Target, a DUF7660 family protein from Prosthecobacter, possibly one domain of a longer chain: MKTRDDVVLTLKSLLADLSRDRSSWENPSLERYLDAMAAWLDSARMRNTEKPSWELICEMLEAAKVYE
Starting binder, an antibody Fv with a heavy chain (HC) and a light chain (LC): VH: QVQLVQSGAEVKKPGASVKVSCKASGFTFTSKIIHWVRQAPGQRLEWMGWINIKVGYTIYDAKFQGRVTITRDTSASTAYMELSSLRSEDTAVYYCARTLGGTRAHAVWGQGTLVTVSS VL: DIVMTQSPDSLAVSLGERATINCKSSQSLLRISNGKYLLAWYQQKPGQPPKLLIYWASTRASGVPDRFSGSGSGTDFTLTISSLQAEDVAVYYCKQGYVDYTFGGGTKVEIK

The predicted pose of the binder on its target:
Amino acid sequence: MKTRDDVVLTLKSLLADLSRDRSSWENPSLERYLDAMAAWLDSARMRNTEKPSWELICEMLEAAKVYE
Amino acid sequence: QVQLVQSGAEVKKPGASVKVSCKASGFTFTSKIIHWVRQAPGQRLEWMGWINIKVGYTIYDAKFQGRVTITRDTSASTAYMELSSLRSEDTAVYYCARTLGGTRAHAVWGQGTLVTVSS
Amino acid sequence: DIVMTQSPDSLAVSLGERATINCKSSQSLLRISNGKYLLAWYQQKPGQPPKLLIYWASTRASGVPDRFSGSGSGTDFTLTISSLQAEDVAVYYCKQGYVDYTFGGGTKVEIK
């Protein structure tokens, strides 16, 4: 079960990772990251998501790094 | 000379699983995403999913979610696609592929692996 | 899901003449971050994997002859072969890469 604190930790981890290992990011710019996030959520696999959760937010943030 | 070389053809019975390999050479394997795409006889190409090699993160098309597993072995520069609970309609050529960076366009393709599912 | 629709299903063209293939998507393919349409064209000959011809709707991939060009915007895209050669006999597929990946149904191009 993810919590609000897990989202904060995910964000801080992503910021450190962007600084340390930028080359592993498919979407390292804000524009690419937001674009990837929107497309990931718009996919058929996400269409049946009933309601938001801290788990979904963590998943979205991590997916947007690498979504291609 | 960037290359993706796949394992050989397979014949399976309904209900079995198949695991196809895709060995990469001529590029830095760990910095890439490997896709899997299949094509049934006379049909269009179907994207199945991909794996980010460095992170190990996978995305699967909804059609194959629950039946497909994509993995990699970085020490062998090899990606794998496993499809379980095979049916006759899974008879197809299975391709691995890599995109041209930033374009979402598949520029490098393996030679294809024919998987035949027959009772 | 983004649906990709190609027309025609098959096309017969005389050597040296123009071949035109259309592709429509059910949603805009514009990637706002770079202003590019995430639409690609592939050529496939029997027994071979697909070959990338065009990406970003209109950018020719390396090594692809100048007679191949792509155009279009939004949801409507066209592949043009300006002067059909014998080696261009193949099936052509469009593909969207905006929300996951979806290929069109293909267009078989033949010599008339």

Binder residues carry HC or LC below, and residues named without a chain belong to the target. Numbers run sequentially along each chain as shown, not by an antibody scheme. Structures and outcomes here were all computed, not measured, so experiments might disagree.

The site was a largely helical surface edged by loops. It was rich in acid (D21, E26, E31, D35, E59, E68), with basic R32, R45 and K65 among the acids and a few nonpolar or aromatic patches (A39, W40, A63, V66, Y67). In the starting model, E68 was the hub: HC H35, HC T99 and LC Y101 hydrogen-bonded to it, while HC I33, HC W50 and HC R104 lay against it. HC K54 paired with D21. On the light chain, D100 formed a salt bridge with R45 and hydrogen bonds to Y67, and R31 reached D35 but also sat near the like-charged R32.

Trial 1 joined HC G101→S with LC I32→Y/Y98→R. Predicted target binding was enhanced, and all three swaps were carried forward. HC 101 had no steady contact before or after, and LC 32 stayed only lightly against D35. The clear change was at LC 98, in CDR-L3: the tyrosine had brushed D35, A39 and Y67, whereas the arginine formed a salt bridge with D35. Opposite charges probably helped, though the trial did not separate the three swaps.

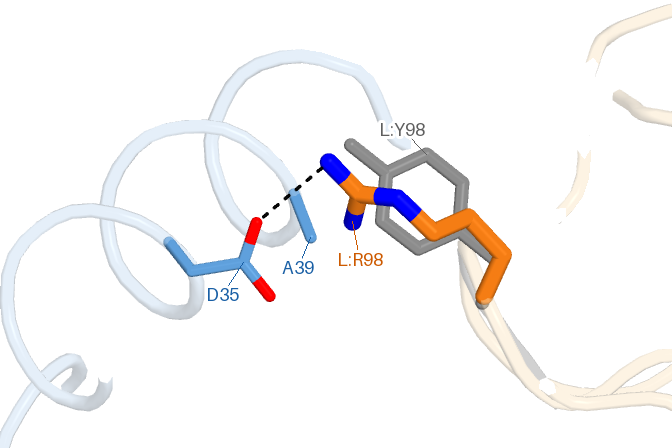
LC Y98→R near target D35 and A39, with the old side chain gray, the new one orange and the target's residues blue. In every panel, a dashed line is a polar contact in that particular model; the text counts only contacts that most of the models share.

Trial 2 altered the binder by HC I59→W and LC Q27→Y/D100→E. Its predicted grip on the target was loosened, so the running best stood. HC W59 kept R45 and Y67 and added W40 and M46. LC Y27 traded a slight touch on D42 for one on R47. LC E100, however, lost the salt bridge to R45 and both hydrogen bonds to Y67, and rested on S43 instead. Those losses may have outweighed the new aromatic contact, but the swaps came together.

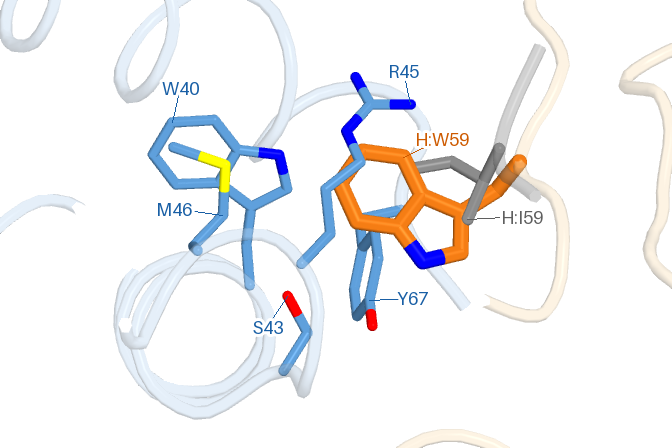
HC I59→W, drawn with target W40, S43, R45, M46 and Y67.

Trial 3 was a single swap in CDR-L1, LC R31→S. With it in place, the running best was outperformed as a predicted binder of the target, and the serine was kept. The arginine had been lying against R32, another positive charge; the small serine only grazed D35. Relief from that repulsion is the likely reason, since the serine made little contact of its own.

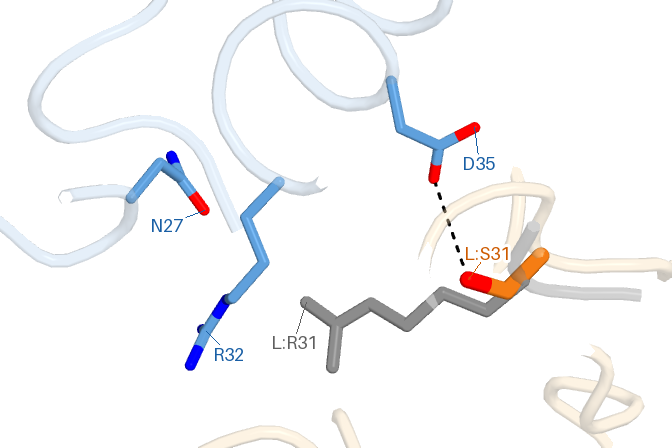
LC R31→S, with target N27, R32 and D35.

Trial 4 combined HC I33→E/I59→V/T99→L. Against the target, this variant was predicted to perform far worse than the running best, which stayed unchanged. HC E33 still lay against E68, but now as a negative charge close to both E68 and E26. HC L99 kept its contact with E68 and lost its hydrogen bond, HC V59 let go of R45, and the unchanged HC H35 lost its own bond to E68. Added negative charge beside acids probably hurt, though its share could not be isolated.

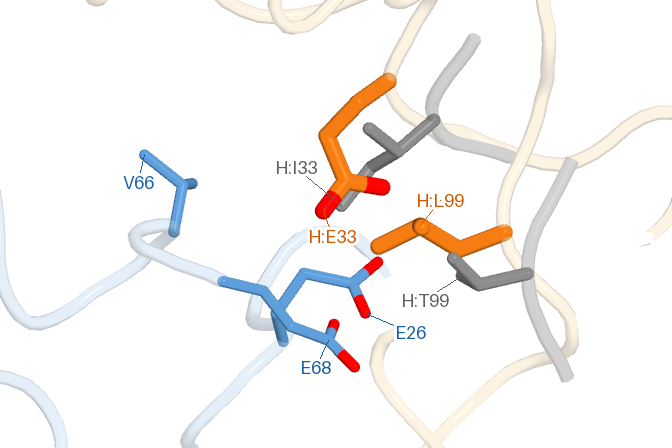
HC I33→E and HC T99→L beside target E26, V66 and E68.

Trial 5 changed three light-chain positions, LC S31→H/V99→Y/D100→S. Predicted affinity was greatly diminished versus the running best, and nothing was carried forward. LC H31 gained a hydrogen bond to D35. LC Y99 held A39 but lost D42 and S43, and LC S100 kept only a faint touch on Y67. The lost partners of LC D100 may explain part of the fall; this trial alone could not say how much.

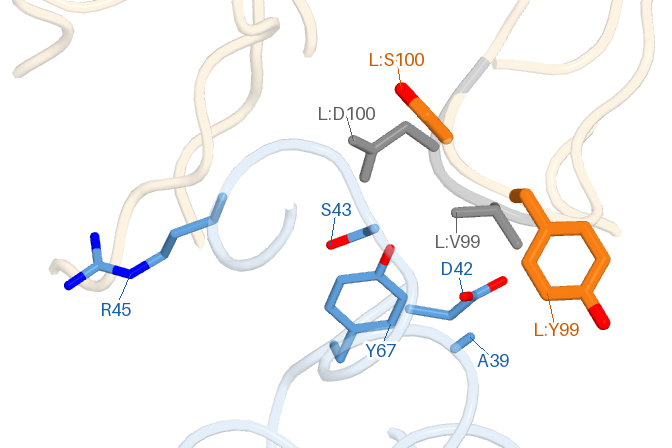
LC V99→Y and LC D100→S, with target A39, D42, S43, R45 and Y67.

Trial 6 tested LC D100→S alone. Predicted target binding was diminished, by less than in trial 5, and the aspartate stayed. Once more the salt bridge to R45 and the hydrogen bonds to Y67 disappeared. HC Y57 gained a hydrogen bond to W40, which did not make up the difference. Serine has no charge to offer R45, which is the simplest reading.

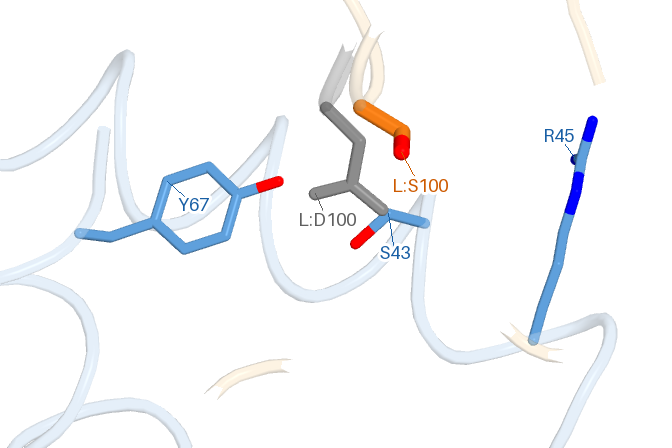
LC D100→S near target S43, R45 and Y67.

Trial 7 altered the binder by HC K32→P, in CDR-H1. Its predicted grip was kept about as it was, and the lysine remained in the running best. The lysine had no steady partner, and the proline only skimmed E26. The salt bridge between HC K54 and D21 was also missing from the new model; the contacts do not explain why that cost so little.

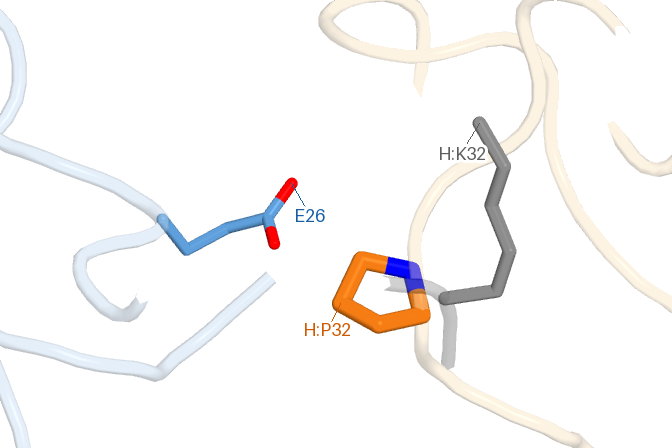
HC K32→P, with target E26.

Trial 8 brought in LC Y32→F/D100→G/Y101→H. With these swaps, the running best was expected to remain the better binder of the target. LC F32 lost the backbone hydrogen bond to D35 that Y32 had made. LC G100 kept its backbone hydrogen bond to Y67 but had no side chain to pair with R45. LC H101 still hydrogen-bonded to the backbone of E68, without the tyrosine's broader contact. Loss of the charge at LC 100 is a plausible contributor among the three.

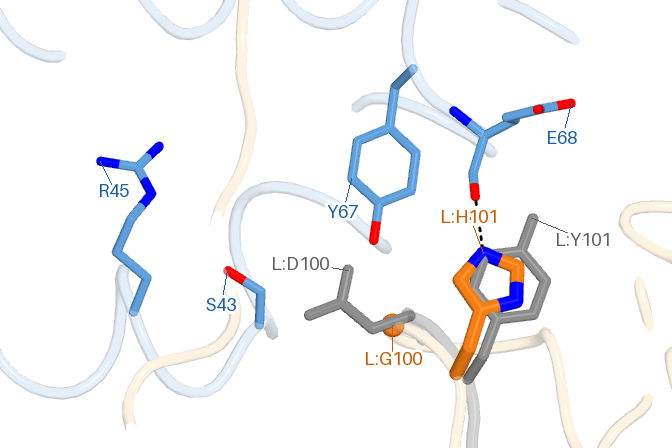
LC D100→G and LC Y101→H, with target S43, R45, Y67 and E68.

Trial 9 made a small swap in CDR-H2, HC V55→I. Against the target, the variant was predicted to perform on par with the running best, and the valine was retained. Valine had lightly touched S24, K65 and V66; isoleucine touched K65 and V66 just as lightly. The two side chains are similarly nonpolar, and neither was strongly engaged.

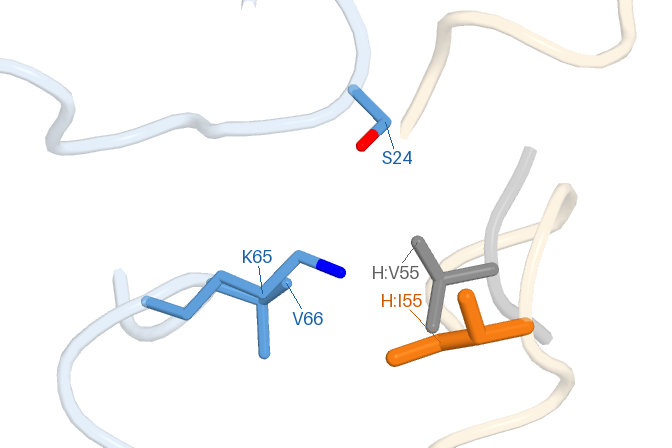
HC V55→I, with target S24, K65 and V66.

Trial 10 joined HC N52→T with LC S33→F/R98→Y. Predicted affinity was greatly diminished versus the running best, which carried on unchanged. HC T52 settled against V66, and LC F33 covered D35 as well as E31 and R32. But LC Y98 gave up the salt bridge to D35, and the unchanged LC D100 lost its salt bridge to R45 and a hydrogen bond to Y67. Losing two charge pairs probably outweighed the added contact, with no single swap to blame.

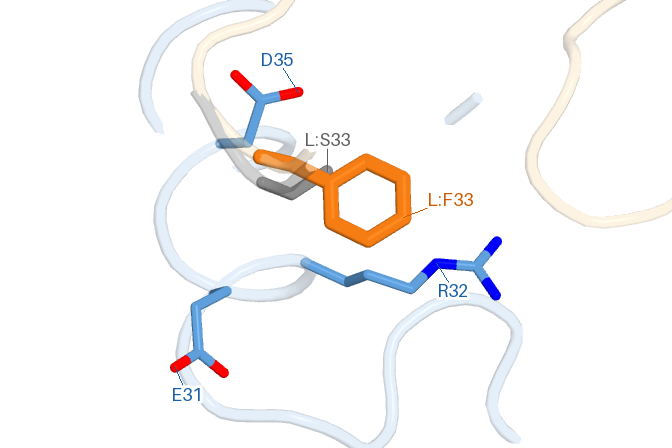
LC S33→F, with target E31, R32 and D35.

Trial 11 placed larger or more nonpolar aromatics at three contact positions: HC Y57→W and LC D100→Y/Y101→F. Predicted target binding was strongly diminished, and the running best was kept. The model could not settle on a trustworthy arrangement of the complex, so there were no new contacts to compare. The swaps removed the acid that had paired with R45 and the LC Y101 hydroxyl, but the cause remained open.

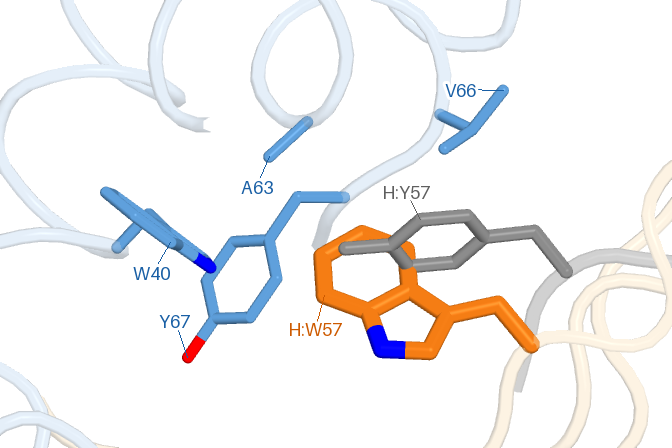
HC Y57→W, with target W40, A63, V66 and Y67.

Trial 12 altered the binder by LC D100→E alone. Its predicted grip on the target was loosened, and the aspartate stayed. Glutamate kept the negative charge, yet the model showed it against S43, without the salt bridge to R45 or the hydrogen bonds to Y67. The longer side chain probably did not fit the place aspartate had filled.

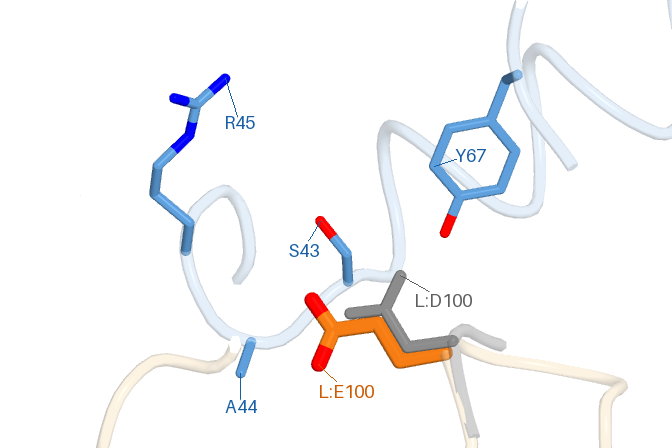
LC D100→E, with target S43, A44, R45 and Y67.

Trial 13 returned to CDR-H1 with HC I33→N. With this swap, the running best was outperformed as a predicted binder of the target, and the asparagine was carried forward. The isoleucine had only lain against E68. The asparagine kept that contact and added hydrogen bonds to E68 and to the backbone of V66. HC Y57 gained hydrogen bonds to W40 and E59, while HC W50 lost its bond to the backbone of E68. A polar, uncharged side chain probably suited the acidic E68 better than a greasy one.

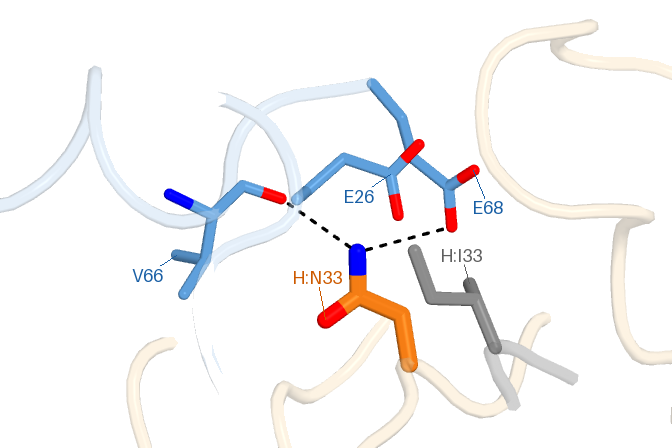
HC I33→N, with target E26, V66 and E68.

Trial 14 combined HC W50→T/I59→L/R104→S. Against the target, the variant was predicted to perform far worse than the running best, which was left as it was. HC T50 had no steady contact where the tryptophan had covered V66 and Y67. HC S104 only grazed E68, where the arginine had lain against Y67 and E68. HC L59 kept R45 and Y67 and added W40. Lost contact area at HC 50 and 104 is the likely cause, though the two were not separated.

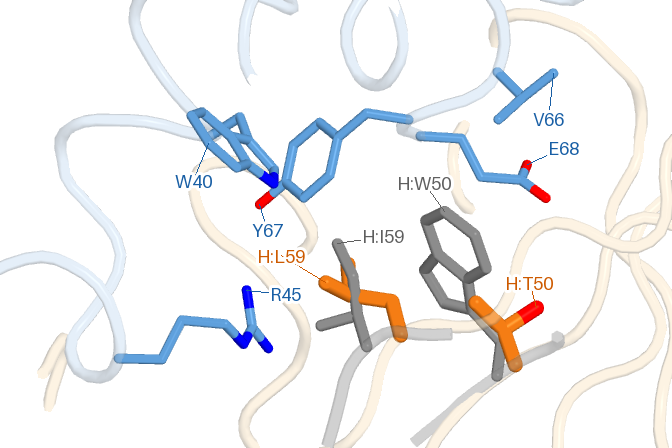
HC W50→T and HC I59→L, with target W40, R45, V66, Y67 and E68.

Trial 15 tried LC V99→I. Predicted affinity was retained from the running best, and the valine stayed. The slightly larger isoleucine kept S43 and added contact with D42. One more nonpolar carbon beside an acid probably had little to offer.

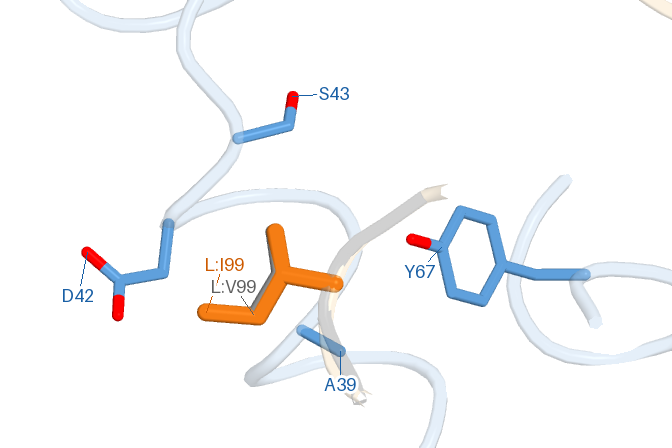
LC V99→I, with target A39, D42, S43 and Y67.

Trial 16 swapped HC H35→Y, in CDR-H1. Predicted target binding was diminished, and the histidine was kept. Tyrosine still hydrogen-bonded to E68 and lay against it, so its own contacts do not explain the drop. The neighboring HC N33 lost its close contact with E68, perhaps crowded by the larger ring.

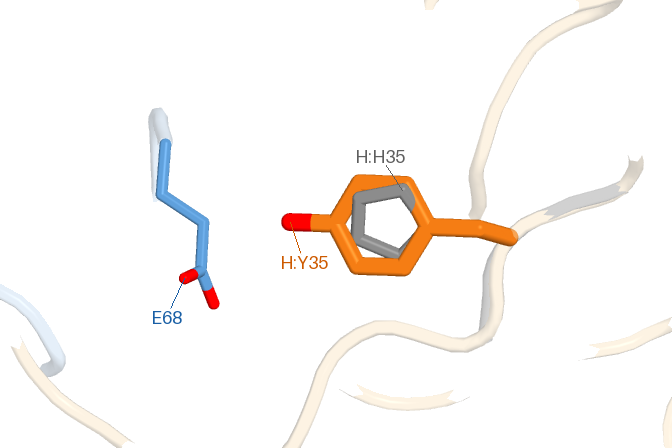
HC H35→Y, with target E68.

The best design overall was therefore the one from trial 13, carrying HC I33→N/G101→S and LC R31→S/I32→Y/Y98→R. It was predicted to bind far better than the start.

Final binder: VH: QVQLVQSGAEVKKPGASVKVSCKASGFTFTSKNIHWVRQAPGQRLEWMGWINIKVGYTIYDAKFQGRVTITRDTSASTAYMELSSLRSEDTAVYYCARTLSGTRAHAVWGQGTLVTVSS VL: DIVMTQSPDSLAVSLGERATINCKSSQSLLSYSNGKYLLAWYQQKPGQPPKLLIYWASTRASGVPDRFSGSGSGTDFTLTISSLQAEDVAVYYCKQGRVDYTFGGGTKVEIK

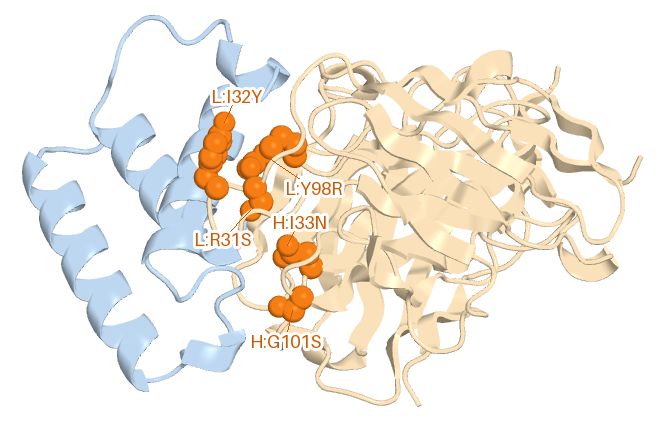
The whole final complex, with the target pale blue, the binder pale orange and the side chains that differ from the start shown as orange spheres.

The predictions favored a binder that answers this target's charges one by one. E68 was the center, and it wanted polar, uncharged or basic neighbors: asparagine at HC 33 and histidine at HC 35, with HC T99 and LC Y101 adding hydrogen bonds. Glutamate at HC 33 placed like charge there, in a combination that fell far. R45 and Y67 wanted aspartate at LC 100; serine and glutamate each lost ground alone, so neither charge nor size could be ignored. Near D35, arginine at LC 98 looked favorable, though it was never tested by itself, while LC 31, close to R32, did better with a small neutral serine than with arginine. Broad contact from HC W50 and HC R104 over V66, Y67 and E68 also seemed worth keeping, but those two were only removed together. HC 32, HC 55 and LC 99 tolerated the single swaps tried and offered little gain. The things to avoid were acids beside E26 and E68, bases beside R32, and extra bulk bought at the price of a salt bridge or hydrogen bond.